Mutating a minibinder against a probable molybdenum cofactor guanylyltransferase

The binder covered a surface formed by a helix and the neighboring loops and strand of a probable molybdenum cofactor guanylyltransferase from Thermococcaceae. Hydrophobic side chains lay there among charged ones. All structures and binding effects described here, however plausible, were predicted and not measured.

Target sequence: MMGVILAGGKSKRFGEDKLLYRVDGKPLILHTTERLLKARLVEDVLIVTSKERREKFEDLGFSVLVDELLIGPIGGVYISLKEVGDAFVVAGDMPRINPSFVDLIIGTFYKSESLVCVPVWENGYMEPLHAAYSKDFAEVLRKAIEREEYSLNQAIRGVNFCEIEIENLPPEFGESLFNINKKSDLKSAQLLGQNHVLF

Starting binder, 74 residues: MNEEKKQEYRDLFDEYKEDIVEFLDKGPPKFGAALAAMKLMEYGFPDSITKDDYLILYDVAEEFYDKYLKEKKQ

Structure prediction before any mutation:
Amino acid sequence: MMGVILAGGKSKRFGEDKLLYRVDGKPLILHTTERLLKARLVEDVLIVTSKERREKFEDLGFSVLVDELLIGPIGGVYISLKEVGDAFVVAGDMPRINPSFVDLIIGTFYKSESLVCVPVWENGYMEPLHAAYSKDFAEVLRKAIEREEYSLNQAIRGVNFCEIEIENLPPEFGESLFNINKKSDLKSAQLLGQNHVLF
Amino acid sequence: MNEEKKQEYRDLFDEYKEDIVEFLDKGPPKFGAALAAMKLMEYGFPDSITKDDYLILYDVAEEFYDKYLKEKKQ
């Protein structure tokens, strides 16, 4: 399955391009992609981003798809499925992706007749930017976009989808879902937690 | 075609049985066969894994999980 990184988010809290901000000498997006590529069911990775940011990611050695719709994550997912078929889609700011959890989701997706296989919390919250998608979901998204309905979550709930109940899994899988929203998340989050270990 | 590949996966499940059983004892039963398949993949097997390869692996993982359930009830 192709891994797809959605790199269209705003970086206001960072004061600069968050995904290119260096953590331990590597851009944040490289932490995300390196972990995603460790999943055995992920064949390769590409970036979905704006036309303006295309060259920055190409200079890092990525294959890039340009999102010309600019209508949020639903547009990025739609373009991904249209261009590459079945895809595992993640946000670019997930530096703690667990490759085994990705494999569990993709493997469960392959056994299902579902258009989407998505992690869910007990309270019903979904993680649509850490999920497996069928190429056949692209037509659902095309129709939703045509109606100016831009909620990815509503599109998922409108079809047969497979739920991965997070609380029923090993606790470390939940760490896969952690996003970086501001610079303090790097220091206070487990990404820099090595400060506890080196005493 | 794939009976030989199934036997390779059975042999791998037998080789790593103790580790996989220990893992499954901690996990929820809902994803049992999928968890067994995932655990074998963590050992780096098979070397190349397509959708079709995964489906063969999963069939063997179901066999393994059914035996695990029978042995656990005894």
């Amino acid at each position: 399955m192709m891994g797809v990184i959605l790199a269209g988010g705003k970086s206001k809290r960072f004061g600069e391009d968050k995904l290119l901000y260096r953590v331990d000498g590597k851009p944040l997006i490289l932490h995300t992609t390196e972990r995603l590529l460790k999943a055995r069911l992920v064949e390769d990775v590409l970036i979905v981003t704006s036309k303006e940011r295309r060259e920055k990611f190409e200079d890092l050695g990525f294959s890039v798809l340009v999102d010309e719709l600019l209508i949020g994550p639903i547009g990025g997912v739609y373009i991904s499925l249209k261009e590459v078929g079945d895809a595992f889609v993640v946000a670019g700011d997930m530096p703690r992706i667990n490759p085994s959890f990705v494999d569990l989701i993709i493997g469960t997706f392959y056994k299902s007749e579902s258009l989407v296989c998505v992690p869910v919390w007990e309270n019903g919250y979904m993680e649509p930017l850490h999920a497996a998608y069928s190429k056949d979901f692209a037509e659902v998204l095309r129709k939703a976009i045509e109606r100016e309905e831009y909620s990815l979550n509503q599109a998922i709930r409108g079809v047969n989808f497979c739920e991965i109940e997070i609380e029923n899994l090993p606790p470390e899988f939940g760490e896969s879902l952690f996003n970086i929203n501001k610079k303090s998340d790097l220091k206070s989050a487990q990404l820099l937690g090595q400060n506890h270990v080196l005493f | 075609m794939n009976e030989e590949k199934k036997q390779e996966y059975r042999d791998l499940f037998d080789e790593y049985k103790e580790d996989i059983v220990e893992f499954l004892d901690k996990g929820p039963p809902k994803f049992g066969a999928a968890l067994a398949a995932m655990k074998l993949m963590e050992y780096g097997f098979p070397d190349s894994i397509t959708k079709d390869d995964y489906l063969i692996l999963y069939d063997v993982a179901e066999e393994f999980y059914d035996k695990y359930l029978k042995e656990k009830k005894q």

At the start, a binder loop lay against the target's Ile164, Glu165, Asn168 and Leu169. The binder's second helix and the loop after it reached Arg40, Leu41 and the target helix around Leu104, while its third helix met Tyr110 and Lys111. Each mutant was made from the best design so far and compared with it.

Mutant 1. Glutamate in place of the binder's Met41 was predicted to be very unfavorable for binding and was discarded. In the second helix, methionine had rested against the target's Arg40, Leu41 and Asp103 and formed a backbone hydrogen bond to Arg40. The mutant could not be placed reliably on the target. A carboxylate beside a leucine and an aspartate probably suffered both from losing water and from charge repulsion.

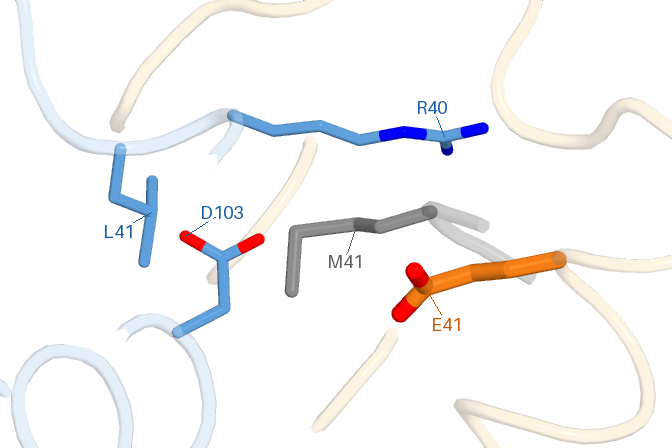
Glutamate in place of Met41 near the target's Arg40, Leu41 and Asp103, with the old side chain gray, the new one orange and target residues blue. Here and below, any dashes link polar atoms that lie close in one sampled model; some don't hold up in repeat predictions, and the text doesn't count them.

Mutant 2. Glutamine in place of the binder's Gly27 gave higher predicted affinity. The loop glycine had made no lasting contact, whereas glutamine reached the target's Pro170. The added side chain may have covered a little more of the proline ring or stiffened the loop. This mutant became the best design so far.

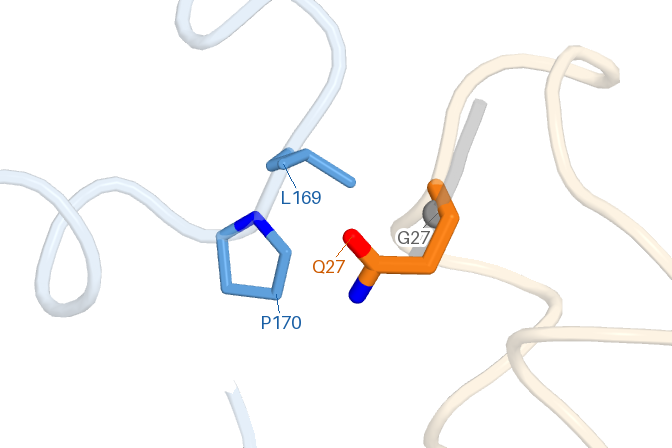
Glutamine in place of Gly27, with the target's Leu169 and Pro170.

Mutant 3. With isoleucine in place of the binder's Met41, modelled binding stayed about level, and methionine was kept. Isoleucine touched the same target residues, Arg40, Leu41 and Asp103, although the backbone hydrogen bond was lost. Set beside the glutamate result, this suggested that hydrophobic character mattered more here than exact shape.

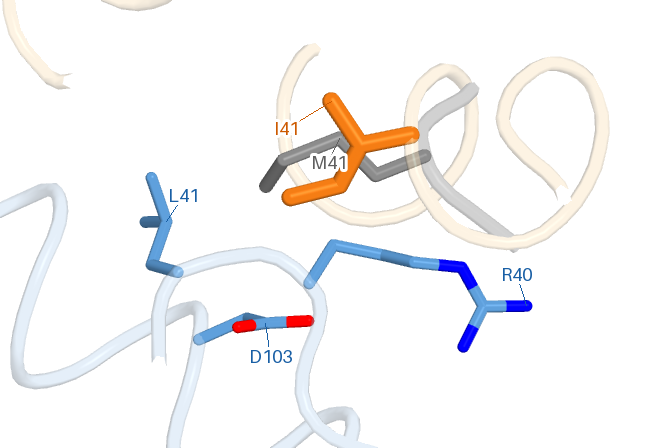
Isoleucine in place of Met41, with the target's Arg40, Leu41 and Asp103.

Mutant 4. Valine in place of the binder's Thr50 was predicted to be neutral and was not adopted. The loop threonine had only grazed the target's Leu41, and valine only grazed Glu43. Exchanging a hydroxyl for a methyl group at the edge of the interface apparently mattered little, even though the binder's Met41 lost its backbone hydrogen bond.

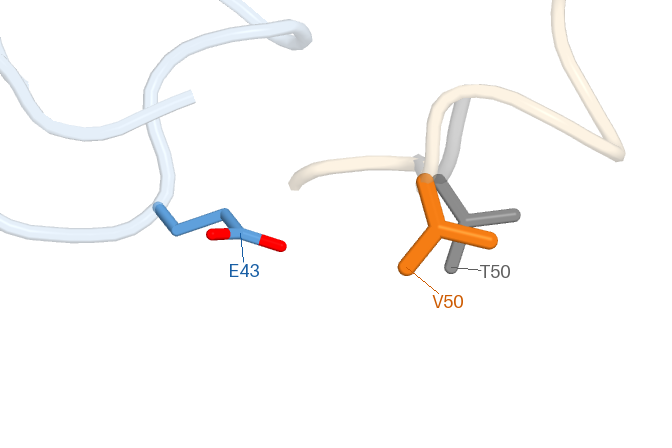
Valine in place of Thr50, with the target's Glu43.

Mutant 5. Serine in place of the binder's Pro28, together with alanine in place of Tyr54, gave similar predicted affinity, and neither was kept. Serine preserved the loop's contact with the target's Asn168. In the third helix, tyrosine had covered the target's Leu41, Gly107 and Tyr110, but alanine reached only Tyr110. The binder's Tyr58 now met Gly107 and Phe31 gained contacts, perhaps offsetting the missing ring.

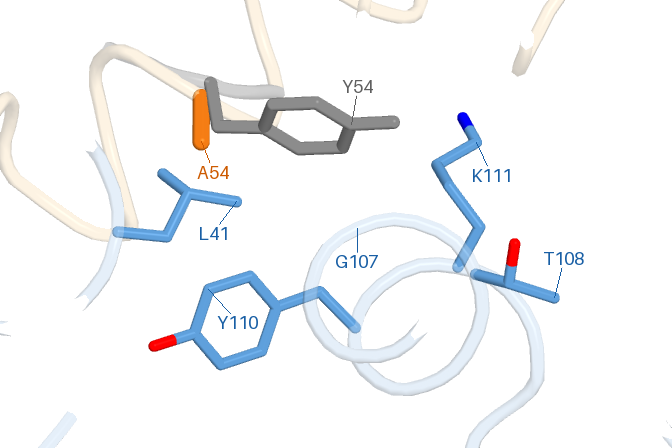
Alanine in place of Tyr54, with the target's Leu41, Gly107, Thr108, Tyr110 and Lys111.

Mutant 6. With phenylalanine in place of the binder's Leu35 and asparagine in place of Leu55, modelled binding fell, and the pair was dropped. Position 35, in the second helix, left the target's Leu104 for Pro170 and Phe173, while the binder's Phe23 and Gln27 lost Pro170. In the third helix, Leu55 had lain against the target's Tyr110, which asparagine scarcely reached. Either crowding by the new ring or loss of a hydrophobic contact could have been responsible.

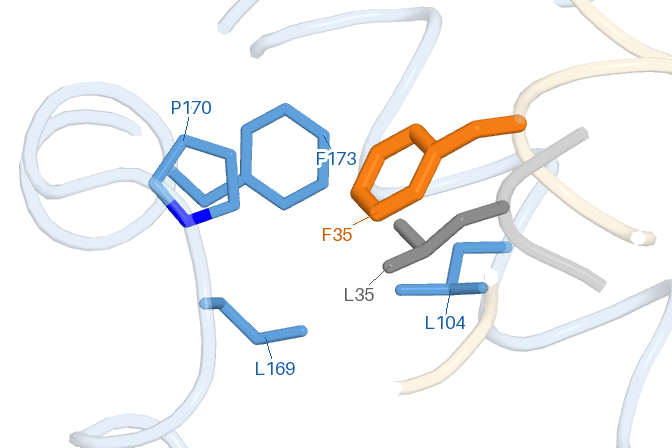
Phenylalanine in place of Leu35, with the target's Leu104, Leu169, Pro170 and Phe173.

Mutant 7. Alanine in place of the binder's Glu42 was neutral in the prediction, so glutamate stayed. From the second helix, glutamate had hydrogen-bonded to the target's Ser100, whereas alanine only brushed Ser100 and Arg40. The bond seemed to be worth little, as is common where water can satisfy the same polar groups.

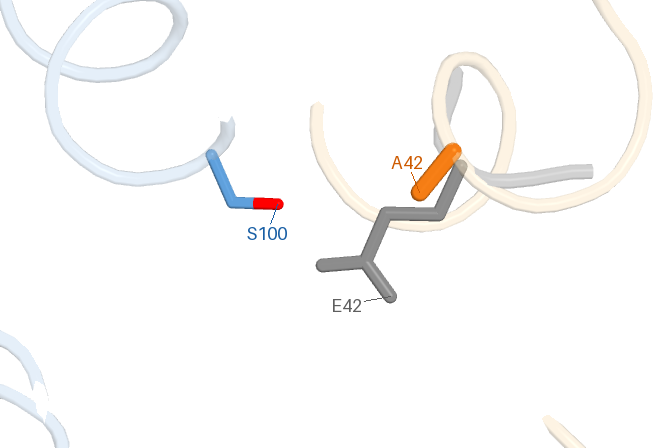
Alanine in place of Glu42, with the target's Ser100.

Mutant 8. Aspartate in place of both the binder's Leu35 and Lys51 gave far lower predicted affinity and was rejected. Leucine had contacted the target's Leu104, and lysine, early in the third helix, had lain against Tyr110. No dependable binding arrangement emerged for the mutant. Short, charged side chains probably suited neither hydrophobic partner, but their separate effects were unknown.

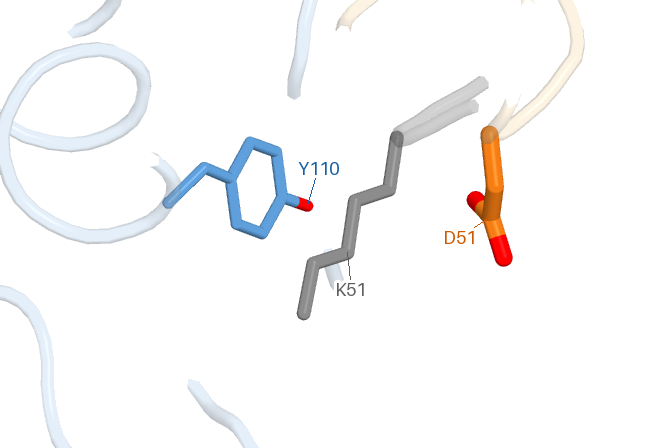
Aspartate in place of Lys51 near the target's Tyr110, with the mutant superimposed on the earlier design's pose.

Mutant 9. With phenylalanine in place of the binder's Lys51, modelled binding fell sharply, and lysine was retained. The complex could no longer be modelled with confidence, so no new contacts could be assigned. Lysine can lay its flexible chain along a ring such as the target's Tyr110 while keeping its charge in water, and a rigid aromatic group may not have fitted the same space.

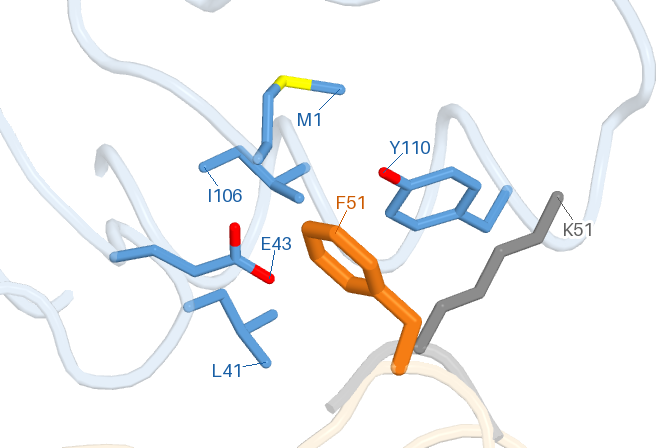
Phenylalanine in place of Lys51, with the target's Met1, Leu41, Glu43, Ile106 and Tyr110.

Mutant 10. Tyrosine in place of the binder's Phe31, together with lysine in place of Ser48, was predicted to be favorable. Both lay in loops. Tyrosine kept phenylalanine's contacts with the target's Ile164 and Leu169, added Glu165 and Asn168, and hydrogen-bonded to the Glu165 backbone. Serine had hardly touched the target, but lysine lay against Arg40 and hydrogen-bonded to the backbone of Leu37, Ala39 and Val42. Backbone carbonyls are natural partners for both a hydroxyl and an ammonium group, so either mutation could have helped. Both entered the best design so far.

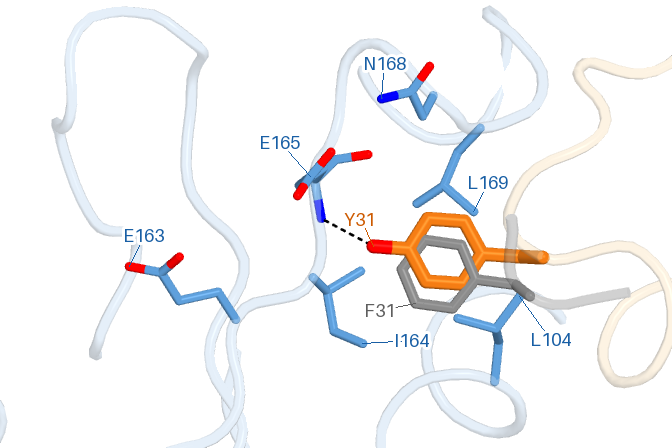
Tyrosine in place of Phe31, with the target's Leu104, Glu163, Ile164, Glu165, Asn168 and Leu169.

Mutant 11. Isoleucine in place of the binder's Tyr31 gave lower predicted affinity and was not kept. Isoleucine touched only the target's Leu104, giving up Ile164, Glu165, Asn168 and Leu169 along with the hydrogen bond. Since phenylalanine had also reached Ile164 and Leu169, the position appeared to need the reach of an aromatic ring as well as hydrophobicity.

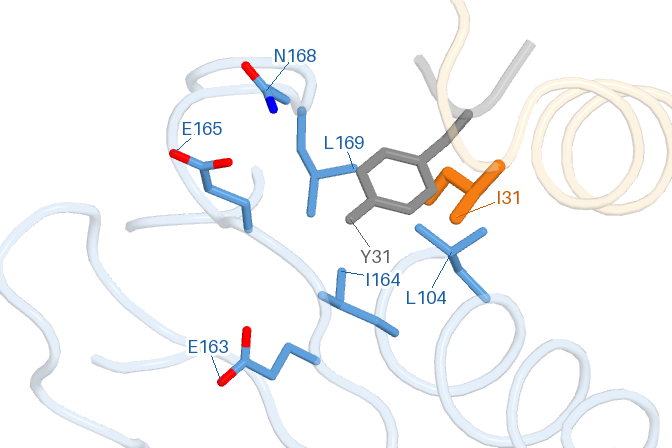
Isoleucine in place of Tyr31, with the target's Leu104, Glu163, Ile164, Glu165, Asn168 and Leu169.

Mutant 12. With leucine in place of the binder's Phe45 and asparagine in place of Lys51, modelled binding fell, and both were discarded. Loop position 45 lost its backbone hydrogen bond to the target's Arg40. Asparagine kept lysine's contact with the target's Tyr110 and even added a hydrogen bond to it. The new bond evidently did not make up for losses that could have arisen at either position.

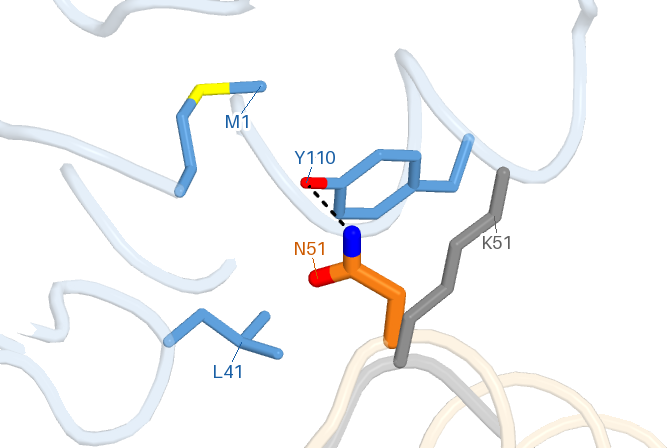
Asparagine in place of Lys51, with the target's Met1, Leu41 and Tyr110.

Mutant 13. Tryptophan in place of the binder's Lys51 was predicted to be strongly unfavorable and was rejected. Tryptophan touched the target's Gly107 as well as Tyr110, but the binder's Leu55 lost Tyr110 and Lys111, and Pro46 lost its backbone hydrogen bond to Arg40. The bulky ring seemed to gain its own contact by displacing its neighbors.

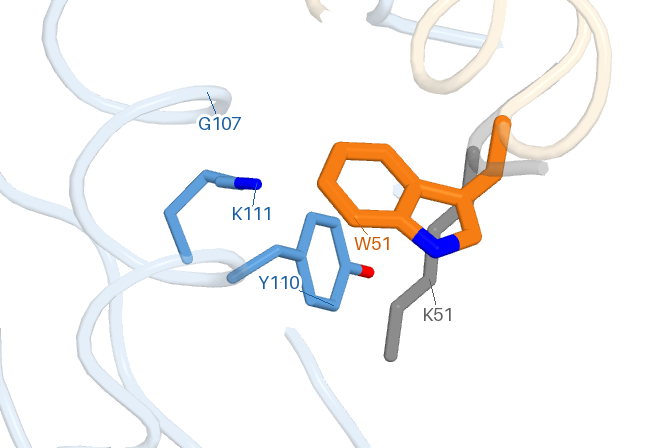
Tryptophan in place of Lys51, with the target's Gly107, Tyr110 and Lys111.

Mutant 14. Methionine in place of the binder's Gln27, together with serine in place of Lys48, gave similar predicted affinity, and neither was adopted. Methionine settled against the target's Pro170, which glutamine had by then only skimmed. Serine gave up lysine's hydrogen bonds to the backbone of the target's Leu37, Ala39 and Val42. Either those bonds contributed little, or methionine and regained contacts at the binder's Met41 and Glu42 compensated.

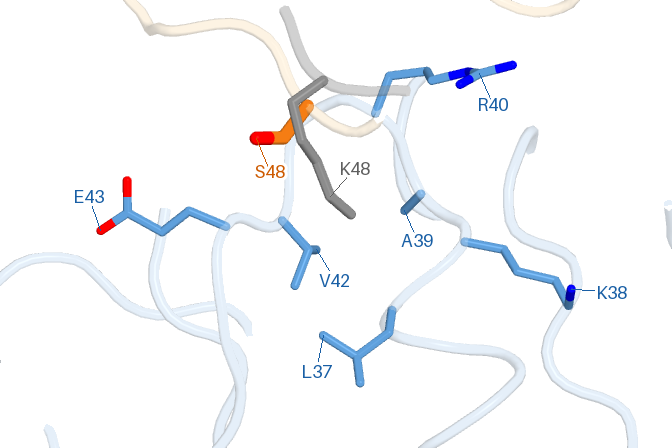
Serine in place of Lys48, with the target's Leu37 through Glu43.

Mutant 15. With leucine in place of the binder's Thr50 and phenylalanine in place of Lys51, modelled binding dropped steeply, and the pair was discarded. Leucine lost threonine's faint touch on the target's Leu41. Phenylalanine met the target's Tyr110, but the binder's Leu55 and Pro46 lost the same contacts as with tryptophan. Phenylalanine alone had been very unfavorable in an earlier design, making it the likelier cause.

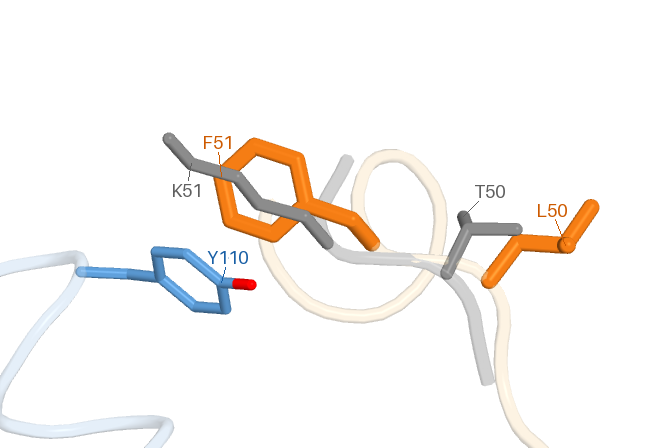
Leucine in place of Thr50 and phenylalanine in place of Lys51, with the target's Tyr110.

Mutant 16. Valine in place of the binder's Met41, together with phenylalanine in place of Pro46, was predicted to be neutral, and neither was carried forward. Valine still rested on the target's Arg40, though without methionine's backbone hydrogen bond, consistent with the earlier tolerance of isoleucine. Loop position 46 kept its own bond to Arg40, presumably because a backbone interaction need not depend on the side chain.

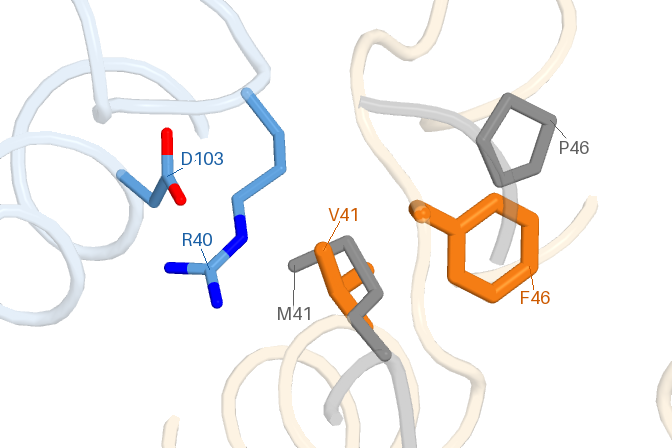
Valine in place of Met41 and phenylalanine in place of Pro46, with the target's Arg40 and Asp103.

Mutant 17. Isoleucine in place of the binder's Phe45, together with glutamine in place of Leu69, gave higher predicted affinity, and both were kept. Isoleucine preserved the backbone hydrogen bond to the target's Arg40, while position 69, in the third helix, made no lasting target contact with either side chain. The binder's Met41 regained the target's Leu41 and Asp103, and Phe23 regained Pro170, but Ala34 and Pro46 lost contacts. These shifts did not clearly explain the gain, which could not be assigned to either mutation.

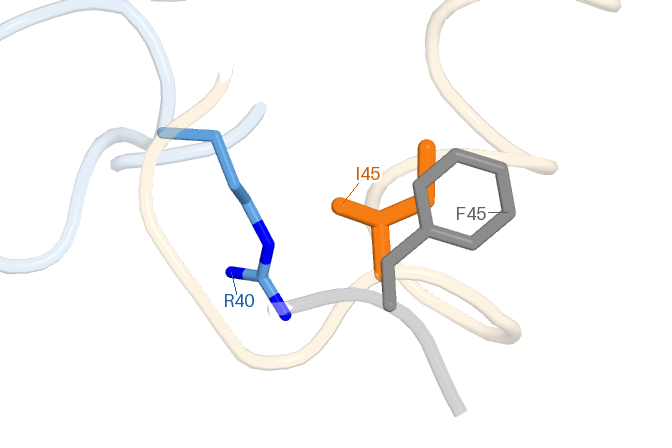
Isoleucine in place of Phe45, with the target's Arg40.

Mutant 17 was the best design overall, with a confidently modelled interface and predicted binding far better than at the start. It carried Gln27, Tyr31, Ile45, Lys48 and Gln69.

Final sequence: MNEEKKQEYRDLFDEYKEDIVEFLDKQPPKYGAALAAMKLMEYGIPDKITKDDYLILYDVAEEFYDKYQKEKKQ

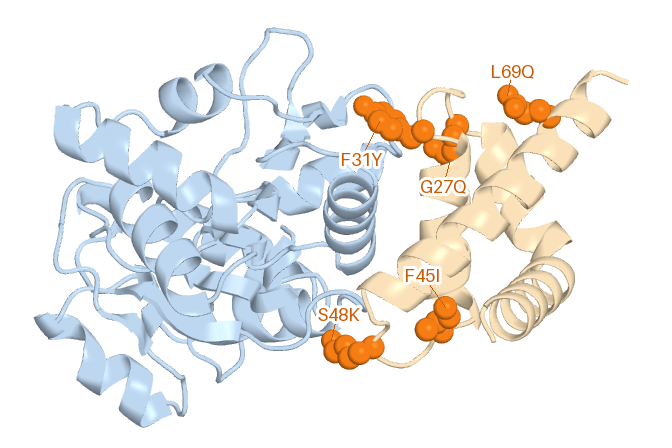
The whole final complex, with the target pale blue, the binder pale orange and the side chains that differ from the start as orange spheres.

The predictions favored a binder that spanned three parts of this target. Around the target's Ile164 to Pro170, they favored an aromatic residue at binder position 31, with tyrosine adding a hydrogen bond, and a side chain at 27 able to reach Pro170. At the target's Arg40 and Leu41, they favored a hydrophobic residue at binder position 41 and a loop offering backbone hydrogen bonds; Lys48 fitted there but was not shown to be essential. Along the target helix, the best design placed Leu35 and Met38 on Leu104, Leu55 on Tyr110 and Lys111, and the slender Lys51 on Tyr110, where no replacement tried matched it.

Binder positions 42 and 50 tolerated alanine and valine, respectively. The predictions argued against glutamate at 41, isoleucine at 31, bulky aromatic rings at 51, and aspartates at 35 and 51 together.